Student: The target is an SRPBCC family protein, and the binder is an antibody Fv, numbered sequentially along each chain.

Target: MTEVIASGIIDADPETVWAGLRDFSGPARWVRNIATSEIEGNQAGDQVSAIRRLVFDNGNELRERLIALSDHDRYFRYAVLPTEKLPISDYNGKVQVIPVVEGNRSLVHWCGNFSVSEAEQDEVCAWVRGIYQRDIEDMQAYFARS

Starting design: VH: EVQLVESGGGLIQPGGSLRLSCVVSGFTISSYAMSWIRQAPGKGLEWVSVISVSDKIYYADSVKGRFTISRDSSQNTLYLQMNSLRAEDTAVYYCARANDDDAAWGQGTLVTVSS VL: DIQMTQSPSPLSASVGDRVTITCQASQDIYGYLNWYQQKPGKAPKLLIHDTFMKQAGVPSRFSGSGSGTDFTFTISSLQPEDIATYYCQQTESDPSTFGGGTKVEIK

Backbone model:
Amino acid sequence: MTEVIASGIIDADPETVWAGLRDFSGPARWVRNIATSEIEGNQAGDQVSAIRRLVFDNGNELRERLIALSDHDRYFRYAVLPTEKLPISDYNGKVQVIPVVEGNRSLVHWCGNFSVSEAEQDEVCAWVRGIYQRDIEDMQAYFARS
Amino acid sequence: EVQLVESGGGLIQPGGSLRLSCVVSGFTISSYAMSWIRQAPGKGLEWVSVISVSDKIYYADSVKGRFTISRDSSQNTLYLQMNSLRAEDTAVYYCARANDDDAAWGQGTLVTVSS
Amino acid sequence: DIQMTQSPSPLSASVGDRVTITCQASQDIYGYLNWYQQKPGKAPKLLIHDTFMKQAGVPSRFSGSGSGTDFTFTISSLQPEDIATYYCQQTESDPSTFGGGTKVEIK
């Protein structure tokens, strides 16, 4: 089991950032290369067990299930549904918003756990970390106070 | 089977216009980003234009204002309208499906801009 | 626009040699980098997408690595059929851009 972590500070209060991130259908609003993000079926975007279907600008798709959501602690956990298109299996992610009291800002902490072949581990971890960094930069740009 | 077939290339004088077509099969054209890439004789690859799944359109600076990308989902066809052609537009033009895990390219169609 | 600087160009090597081609982006492209092979008279063929992910049917001697701005394409043991020009392409942002190409020749 392999773990990857990335984090970044967003110049916005934790309530504002969490209000955005707690909507599991939300990624198309800030992730630059997501064309659509929709909840499958009739479930709400904050409902545990909801599946989001992400369609990227190039046409690739990813399906993810909301596993846990805590408004008190401002985190959610999600899983990537099995796919042949990724070099990983058993992926579980956690995104958490942590208050930075000075300046009333937010720390976003993103952790992923997954299985990957030992031969590909270094490359896959670097790749996942890069995606986390890019998406955190998109969150920073989207949520920042203007 | 995924196939992309370009057509509409030919010899044209500077200042002229051409319309390139790319008929695709084996997939729905509106489900993917579609690109035009060109290669001048003996030179490297140059990206020209893209239309995304959500119809976002981008052009290389060298063709902005002169070229227009479009697609017709009912005919499964991508187009490149090329106006005000210049000698430096001489190239083989490739149509490509731009998704990362299954990118596919056509055979190309030659455009020659010469007086 | 993101500029892609590719080196070496050209490259000569013997059959069995390890060949390394590098590509440097003018800004962070994270892992959004592809490698293409183009043989004379043919359309480019995608070998590797997202830095290291090989297309179906790509021989095991081909590999890719890197992150951020610095990326590497490697042929672990050069074969005669690997004579081609190789291109990197960033797909992080539009306009998507290519490196200048590396022509690989057998000595």
């Amino acid at each position: 089991m392999t773990e990857v972590i990335a984090s970044g500070i967003i110049d916005a209060d934790p309530e504002t950032v969490w209000a955005g991130l707690r909507d599991f259908s939300g990624p198309a609003r800030w992730v630059r290369n997501i064309a659509t993000s929709e909840i499958e079926g009739n479930q709400a975007g904050d409902q545990v067990s909801a599946i989001r279907r992400l369609v990227f600008d190039n046409g690739n798709e990813l399906r993810e299930r909301l596993i846990a959501l805590s408004d008190h602690d401002r985190y959610f956990r999600y899983a990537v549904l099995p796919t042949e298109k990724l070099p990983i299996s058993d992926y579980n992610g956690k995104v958490q918003v942590i208050p930075v009291v000075e300046g009333n800002r937010s720390l976003v902490h993103w952790c992923g756990n997954f299985s990957v072949s030992e031969a590909e581990q270094d490359e896959v971890c670097a790749w996942v970390r890069g995606i986390y960094q890019r998406d955190i930069e998109d969150m920073q740009a989207y949520f920042a106070r203007s | 089977e995924v196939q992309l077939v370009e057509s509409g290339g030919g010899l044209i004088q500077p200042g002229g216009s051409l319309r390139l077509s790319c008929v695709v099969s084996g997939f729905t054209i509106s489900s993917y980003a579609m690109s035009w890439i060109r290669q001048a004789p003996g030179k490297g690859l140059e990206w020209v234009s893209v239309i995304s799944v959500s119809d976002k359109i981008y052009y290389a600076d060298s063709v902005k204002g002169r070229f227009t990308i479009s697609r017709d989902s009912s005919q499964n066809t991508l187009y490149l309208q090329m106006n005000s052609l210049r000698a430096e537009d001489t190239a083989v033009y490739y149509c490509a499906r731009a998704n990362d895990d299954d990118a596919a390219w056509g055979q190309g169609t030659l455009v020659t801009v010469s007086s | 626009d993101i500029q892609m600087t590719q080196s070496p160009s050209p490259l000569s090597a013997s059959v069995g040699d390890r060949v390394t081609i590098t590509c440097q982006a003018s800004q962070d492209i994270y892992g959004y980098l592809n490698w293409y092979q183009q043989k004379p008279g043919k359309a480019p063929k995608l070998l590797i997408h997202d830095t290291f992910m090989k297309q179906a049917g790509v021989p095991s001697r081909f590999s890719g690595s890197g992150s951020g701005t610095d990326f590497t394409f490697t042929i672990s043991s050069l074969q005669p059929e690997d004579i081609a020009t190789y291109y990197c392409q960033q797909t992080e942002s539009d306009p998507s851009t290519f490196g200048g190409g590396t022509k690989v020749e057998i000595k």

Where does the antibody sit?

Tutor: VL faces a helical stretch of the target from Glu123 to Glu137, while VH meets the target loop containing Asp57 and Asn58. All the structures and binding changes here are computed predictions, not measurements.

Student: What happens with VH Val53→Lys, in CDR-H2?

Tutor: The calculation strongly disfavors it. Valine rests against target Asp57, and their backbones share a hydrogen bond. Lysine might seem a natural partner for aspartate, but the mutant has no reliable predicted pose, so contacts cannot explain the result. The starting design remains the current lead.

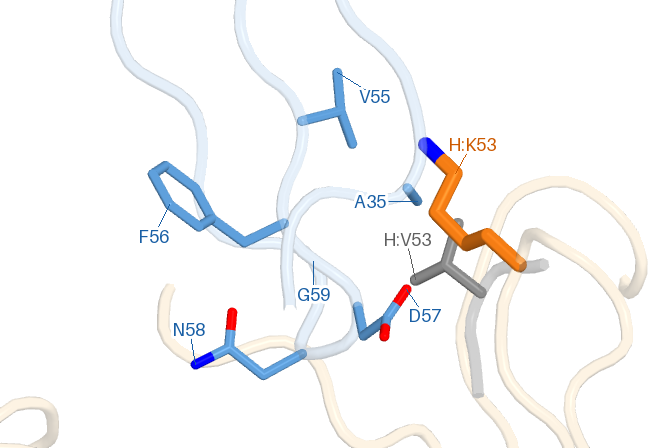
VH Val53→Lys near target Ala35, Asp57 and Asn58, with the old side chain gray, the new one orange and target residues blue. Each close-up shows one of several predicted models, with close polar atoms joined by dashes; the text counts only contacts that most of the models share.

Student: And VH Ala98→Leu + VL Glu92→Lys?

Tutor: The pair is favored, and both mutations carry forward. In CDR-L3, Glu92 forms salt bridges with target Arg32 and Arg134. Lysine pairs with target Glu137 instead and keeps the backbone hydrogen bond to Arg134. In CDR-H3, either residue at 98 only grazes target Asn58. The charge swap is the more visible change, but this trial cannot apportion the credit.

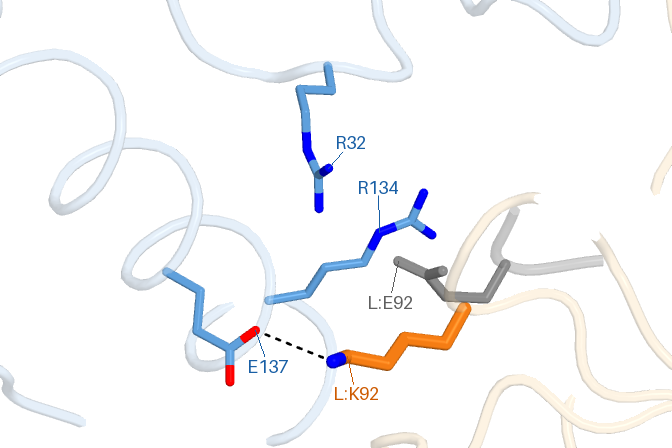
VL Glu92→Lys with target Arg32, Arg134 and Glu137.

Student: How about VH Leu98→Thr + VL Tyr30→Leu?

Tutor: That is disfavored against the current lead. Tyr30, in CDR-L1, lies along target Gly130, Gln133 and Arg134 and hydrogen-bonds to Glu137. Leucine retains only Arg134, and VL Lys92 loses its salt bridge. VH 98 stays marginal, so the missing tyrosine is a plausible cause, though it is not isolated.

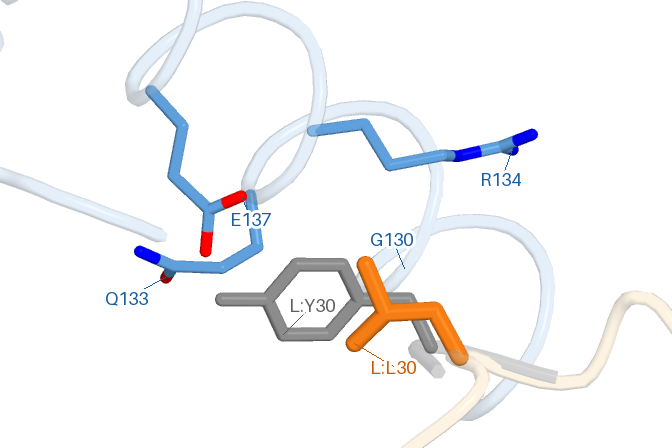
VL Tyr30→Leu with target Gly130, Gln133, Arg134 and Glu137.

Student: What does VL Phe52→Ser do, in CDR-L2?

Tutor: It is heavily disfavored. The phenyl ring covers target Glu123, Val124 and Trp127, whereas serine reaches only Glu123. A small polar side chain probably leaves this partly hydrophobic surface exposed.

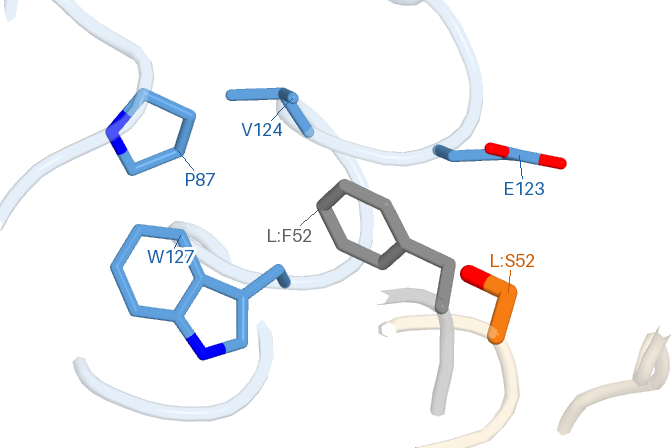
VL Phe52→Ser beside target Glu123, Val124 and Trp127.

Student: And on the other chain, VH Ser52→Phe?

Tutor: The calculation favors it, so it joins the current lead. This CDR-H2 serine touches target Asp57 and hydrogen-bonds to it. Phenylalanine gives up the bond but stays in contact. Its broader surface may compensate, although no new partner appears to explain the gain.

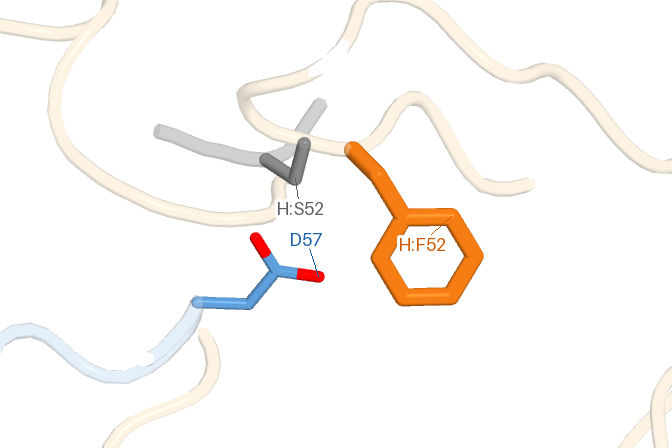
VH Ser52→Phe beside target Asp57.

Student: What about VL Phe52→Ile?

Tutor: It is disfavored, and phenylalanine stays. Both side chains touch target Glu123 and Val124, so the contacts do not explain the difference. A flat ring may fit the helix surface better than a branched chain.

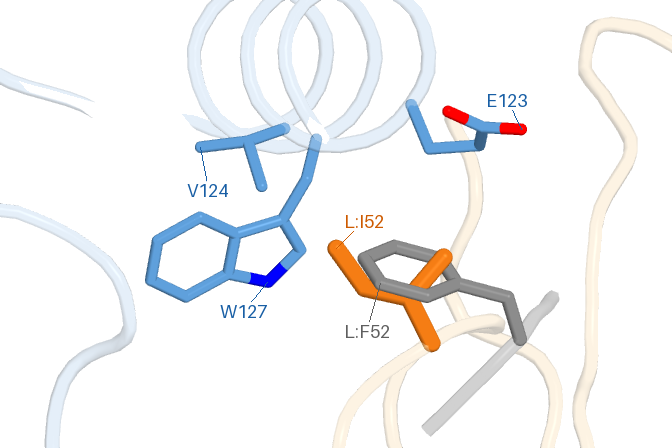
VL Phe52→Ile with target Glu123, Val124 and Trp127.

Student: And next door, VL Met53→Phe?

Tutor: This mutation is favored and is kept. Methionine leans on target Trp127; phenylalanine holds that contact and adds Val124, while VL Phe52 now reaches target Ala126. The rigid ring probably fills this hydrophobic patch more completely.

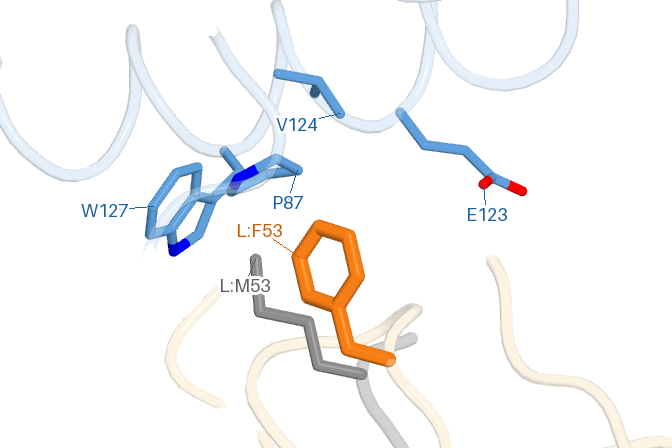
VL Met53→Phe near target Pro87, Val124 and Trp127.

Student: How does VL Tyr30→His fare?

Tutor: The calculation disfavors it. Histidine keeps tyrosine's target partners, including the hydrogen bond to Glu137, and even adds one to Gln133. The contacts alone do not account for the decline; perhaps tyrosine's larger, less polar ring buries more surface.

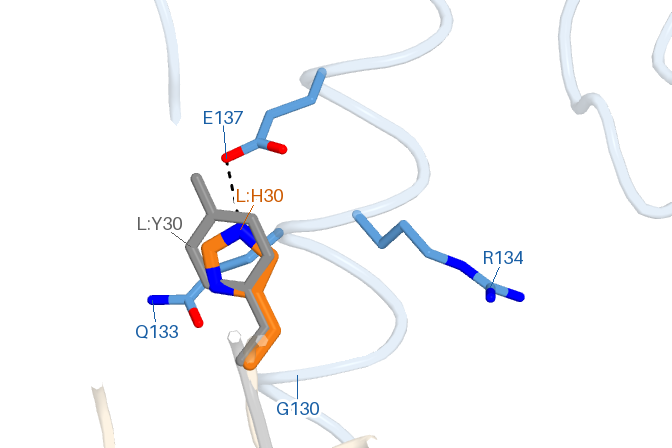
VL Tyr30→His with target Gly130, Gln133, Arg134 and Glu137.

Student: And VL Tyr30→Lys?

Tutor: It is strongly disfavored. Lysine forms a salt bridge with target Glu137 and still touches Gln133, but loses Gly130 and Arg134. VL Tyr32 also loses its hydrogen bond to target Arg134. A charge pair apparently cannot replace the ring's broad contact.

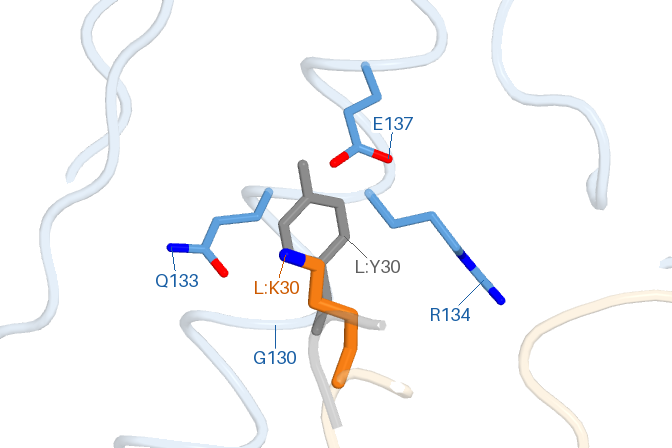
VL Tyr30→Lys near target Gly130, Gln133, Arg134 and Glu137.

Student: What comes of VL Phe53→Ser?

Tutor: The calculation disfavors it by a wide margin. Phenylalanine sits against target Val124 and Trp127, while serine makes no consistent contact. With the methionine comparison, this suggests the position needs nonpolar bulk.

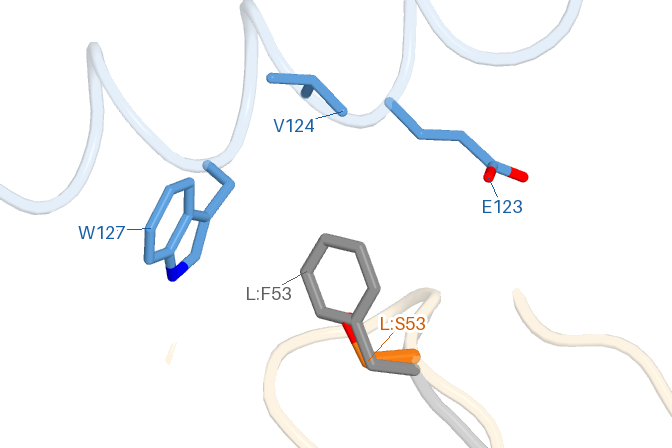
VL Phe53→Ser with target Glu123, Val124 and Trp127.

Student: What about VL Tyr32→His, in CDR-L1?

Tutor: That is sharply disfavored. Tyrosine lies against target Arg134 and hydrogen-bonds to it. Histidine has no lasting contact with the target, and the backbone bond from VL Lys92 to Arg134 disappears too. The shorter side chain probably cannot reach the arginine and hold it in place.

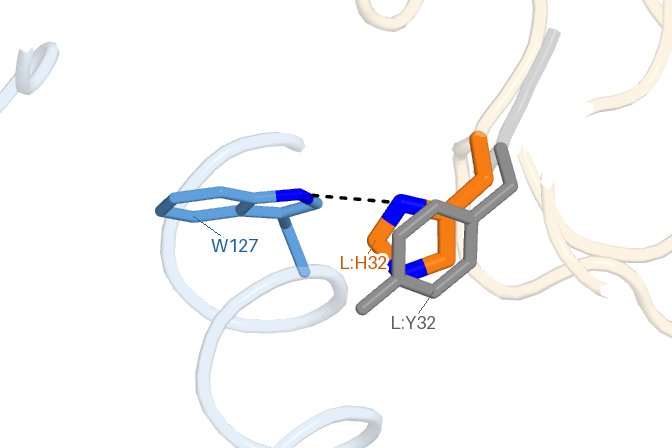
VL Tyr32→His near target Trp127, with the old binder superimposed on the new pose.

Student: And VH Ser31→Lys, in CDR-H1?

Tutor: The calculation is essentially indifferent, so the current lead keeps serine. Either residue merely brushes target Gly59, which suggests a tolerant position at the rim of the interface.

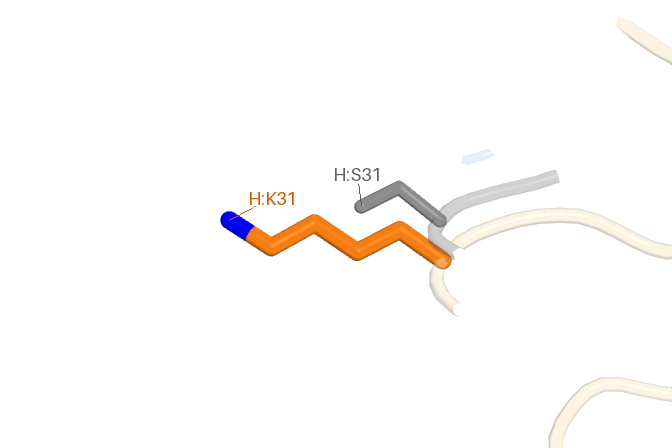
VH Ser31→Lys, with no target residue near enough to be drawn.

Student: What does VL Lys92→Tyr do?

Tutor: It is heavily disfavored. Lysine has a salt bridge to target Glu137, and its backbone hydrogen-bonds to Arg32 and Arg134. Tyrosine instead touches Arg134 and hydrogen-bonds to Glu137, but the pose shifts and VL Tyr30 loses those same interactions. The new ring may be competing with its neighbor.

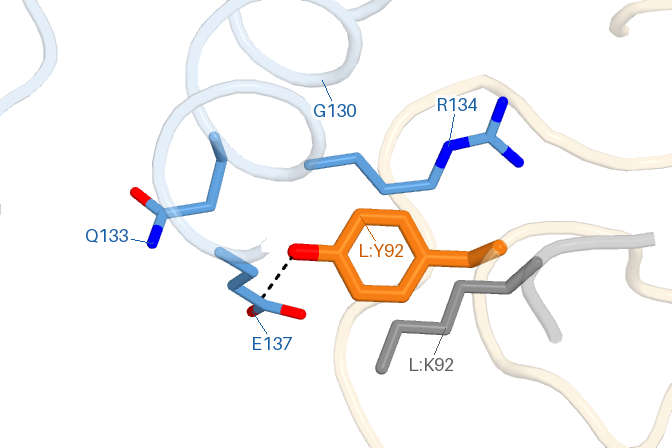
VL Lys92→Tyr with target Gly130, Gln133, Arg134 and Glu137.

Student: How about VL Tyr30→Ser?

Tutor: The calculation strongly disfavors it. Serine only skims target Gly130, giving up the contacts with Gln133 and Arg134 and the bond to Glu137. Since leucine, histidine and lysine also fall short, the site seems to prefer a large ring with a hydroxyl at its tip.

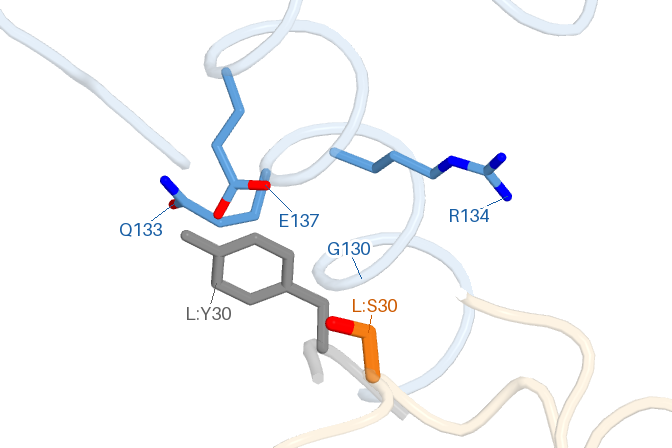
VL Tyr30→Ser beside target Gly130, Gln133, Arg134 and Glu137.

Student: And VH Ser31→Lys + VL Phe53→Met?

Tutor: Together they are disfavored, and neither is kept. VH Lys31 just grazes target Phe56 and Gly59. Methionine keeps target Trp127 but trades Val124 for Pro87, and VL Phe52 loses target Ala126. Methionine is the likely cause, since the lysine alone is neutral and phenylalanine is favored over methionine as a single mutation.

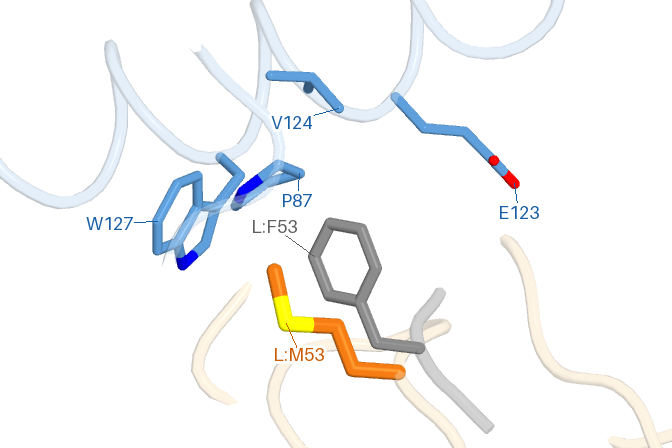
VL Phe53→Met with target Pro87, Val124 and Trp127.

Student: Which design is best overall?

Tutor: The one carrying VH Ser52→Phe + VH Ala98→Leu + VL Met53→Phe + VL Glu92→Lys. The calculation strongly favors it over the start and models its interface with confidence, though whether it really binds is unknown.

Final design: VH: EVQLVESGGGLIQPGGSLRLSCVVSGFTISSYAMSWIRQAPGKGLEWVSVIFVSDKIYYADSVKGRFTISRDSSQNTLYLQMNSLRAEDTAVYYCARLNDDDAAWGQGTLVTVSS VL: DIQMTQSPSPLSASVGDRVTITCQASQDIYGYLNWYQQKPGKAPKLLIHDTFFKQAGVPSRFSGSGSGTDFTFTISSLQPEDIATYYCQQTKSDPSTFGGGTKVEIK

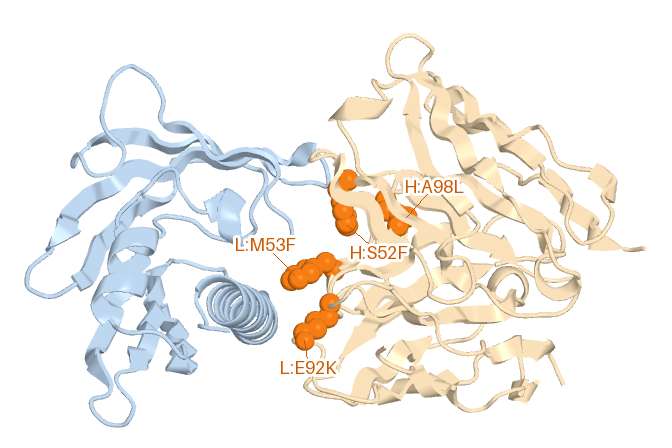
The whole final complex, with the target pale blue, the binder pale orange and side chains that differ from the start as orange spheres.

Student: So what does this target want from a binder?

Tutor: The predictions favor aromatic side chains along the target helix: VL Phe52 against Glu123 and Ala126, VL Phe53 against Val124 and Trp127, VL Tyr32 on Arg134, and VL Tyr30 stretching from Gly130 to Glu137. Beside them, lysine suits VL 92, where it pairs with target Glu137.

At the target loop, they favor phenylalanine at VH 52 against Asp57, which is also held by the backbones of VH Ala33, Val53 and Ser54. VH Asn99 and Asp100 hydrogen-bond to target Asn58.

They disfavor serine or aliphatic replacements for the VL phenylalanines, histidine for either VL tyrosine, lysine or serine at VL 30, lysine at VH 53 and tyrosine at VL 92. Above all, they argue against trading a well-seated ring for an extra hydrogen bond or salt bridge.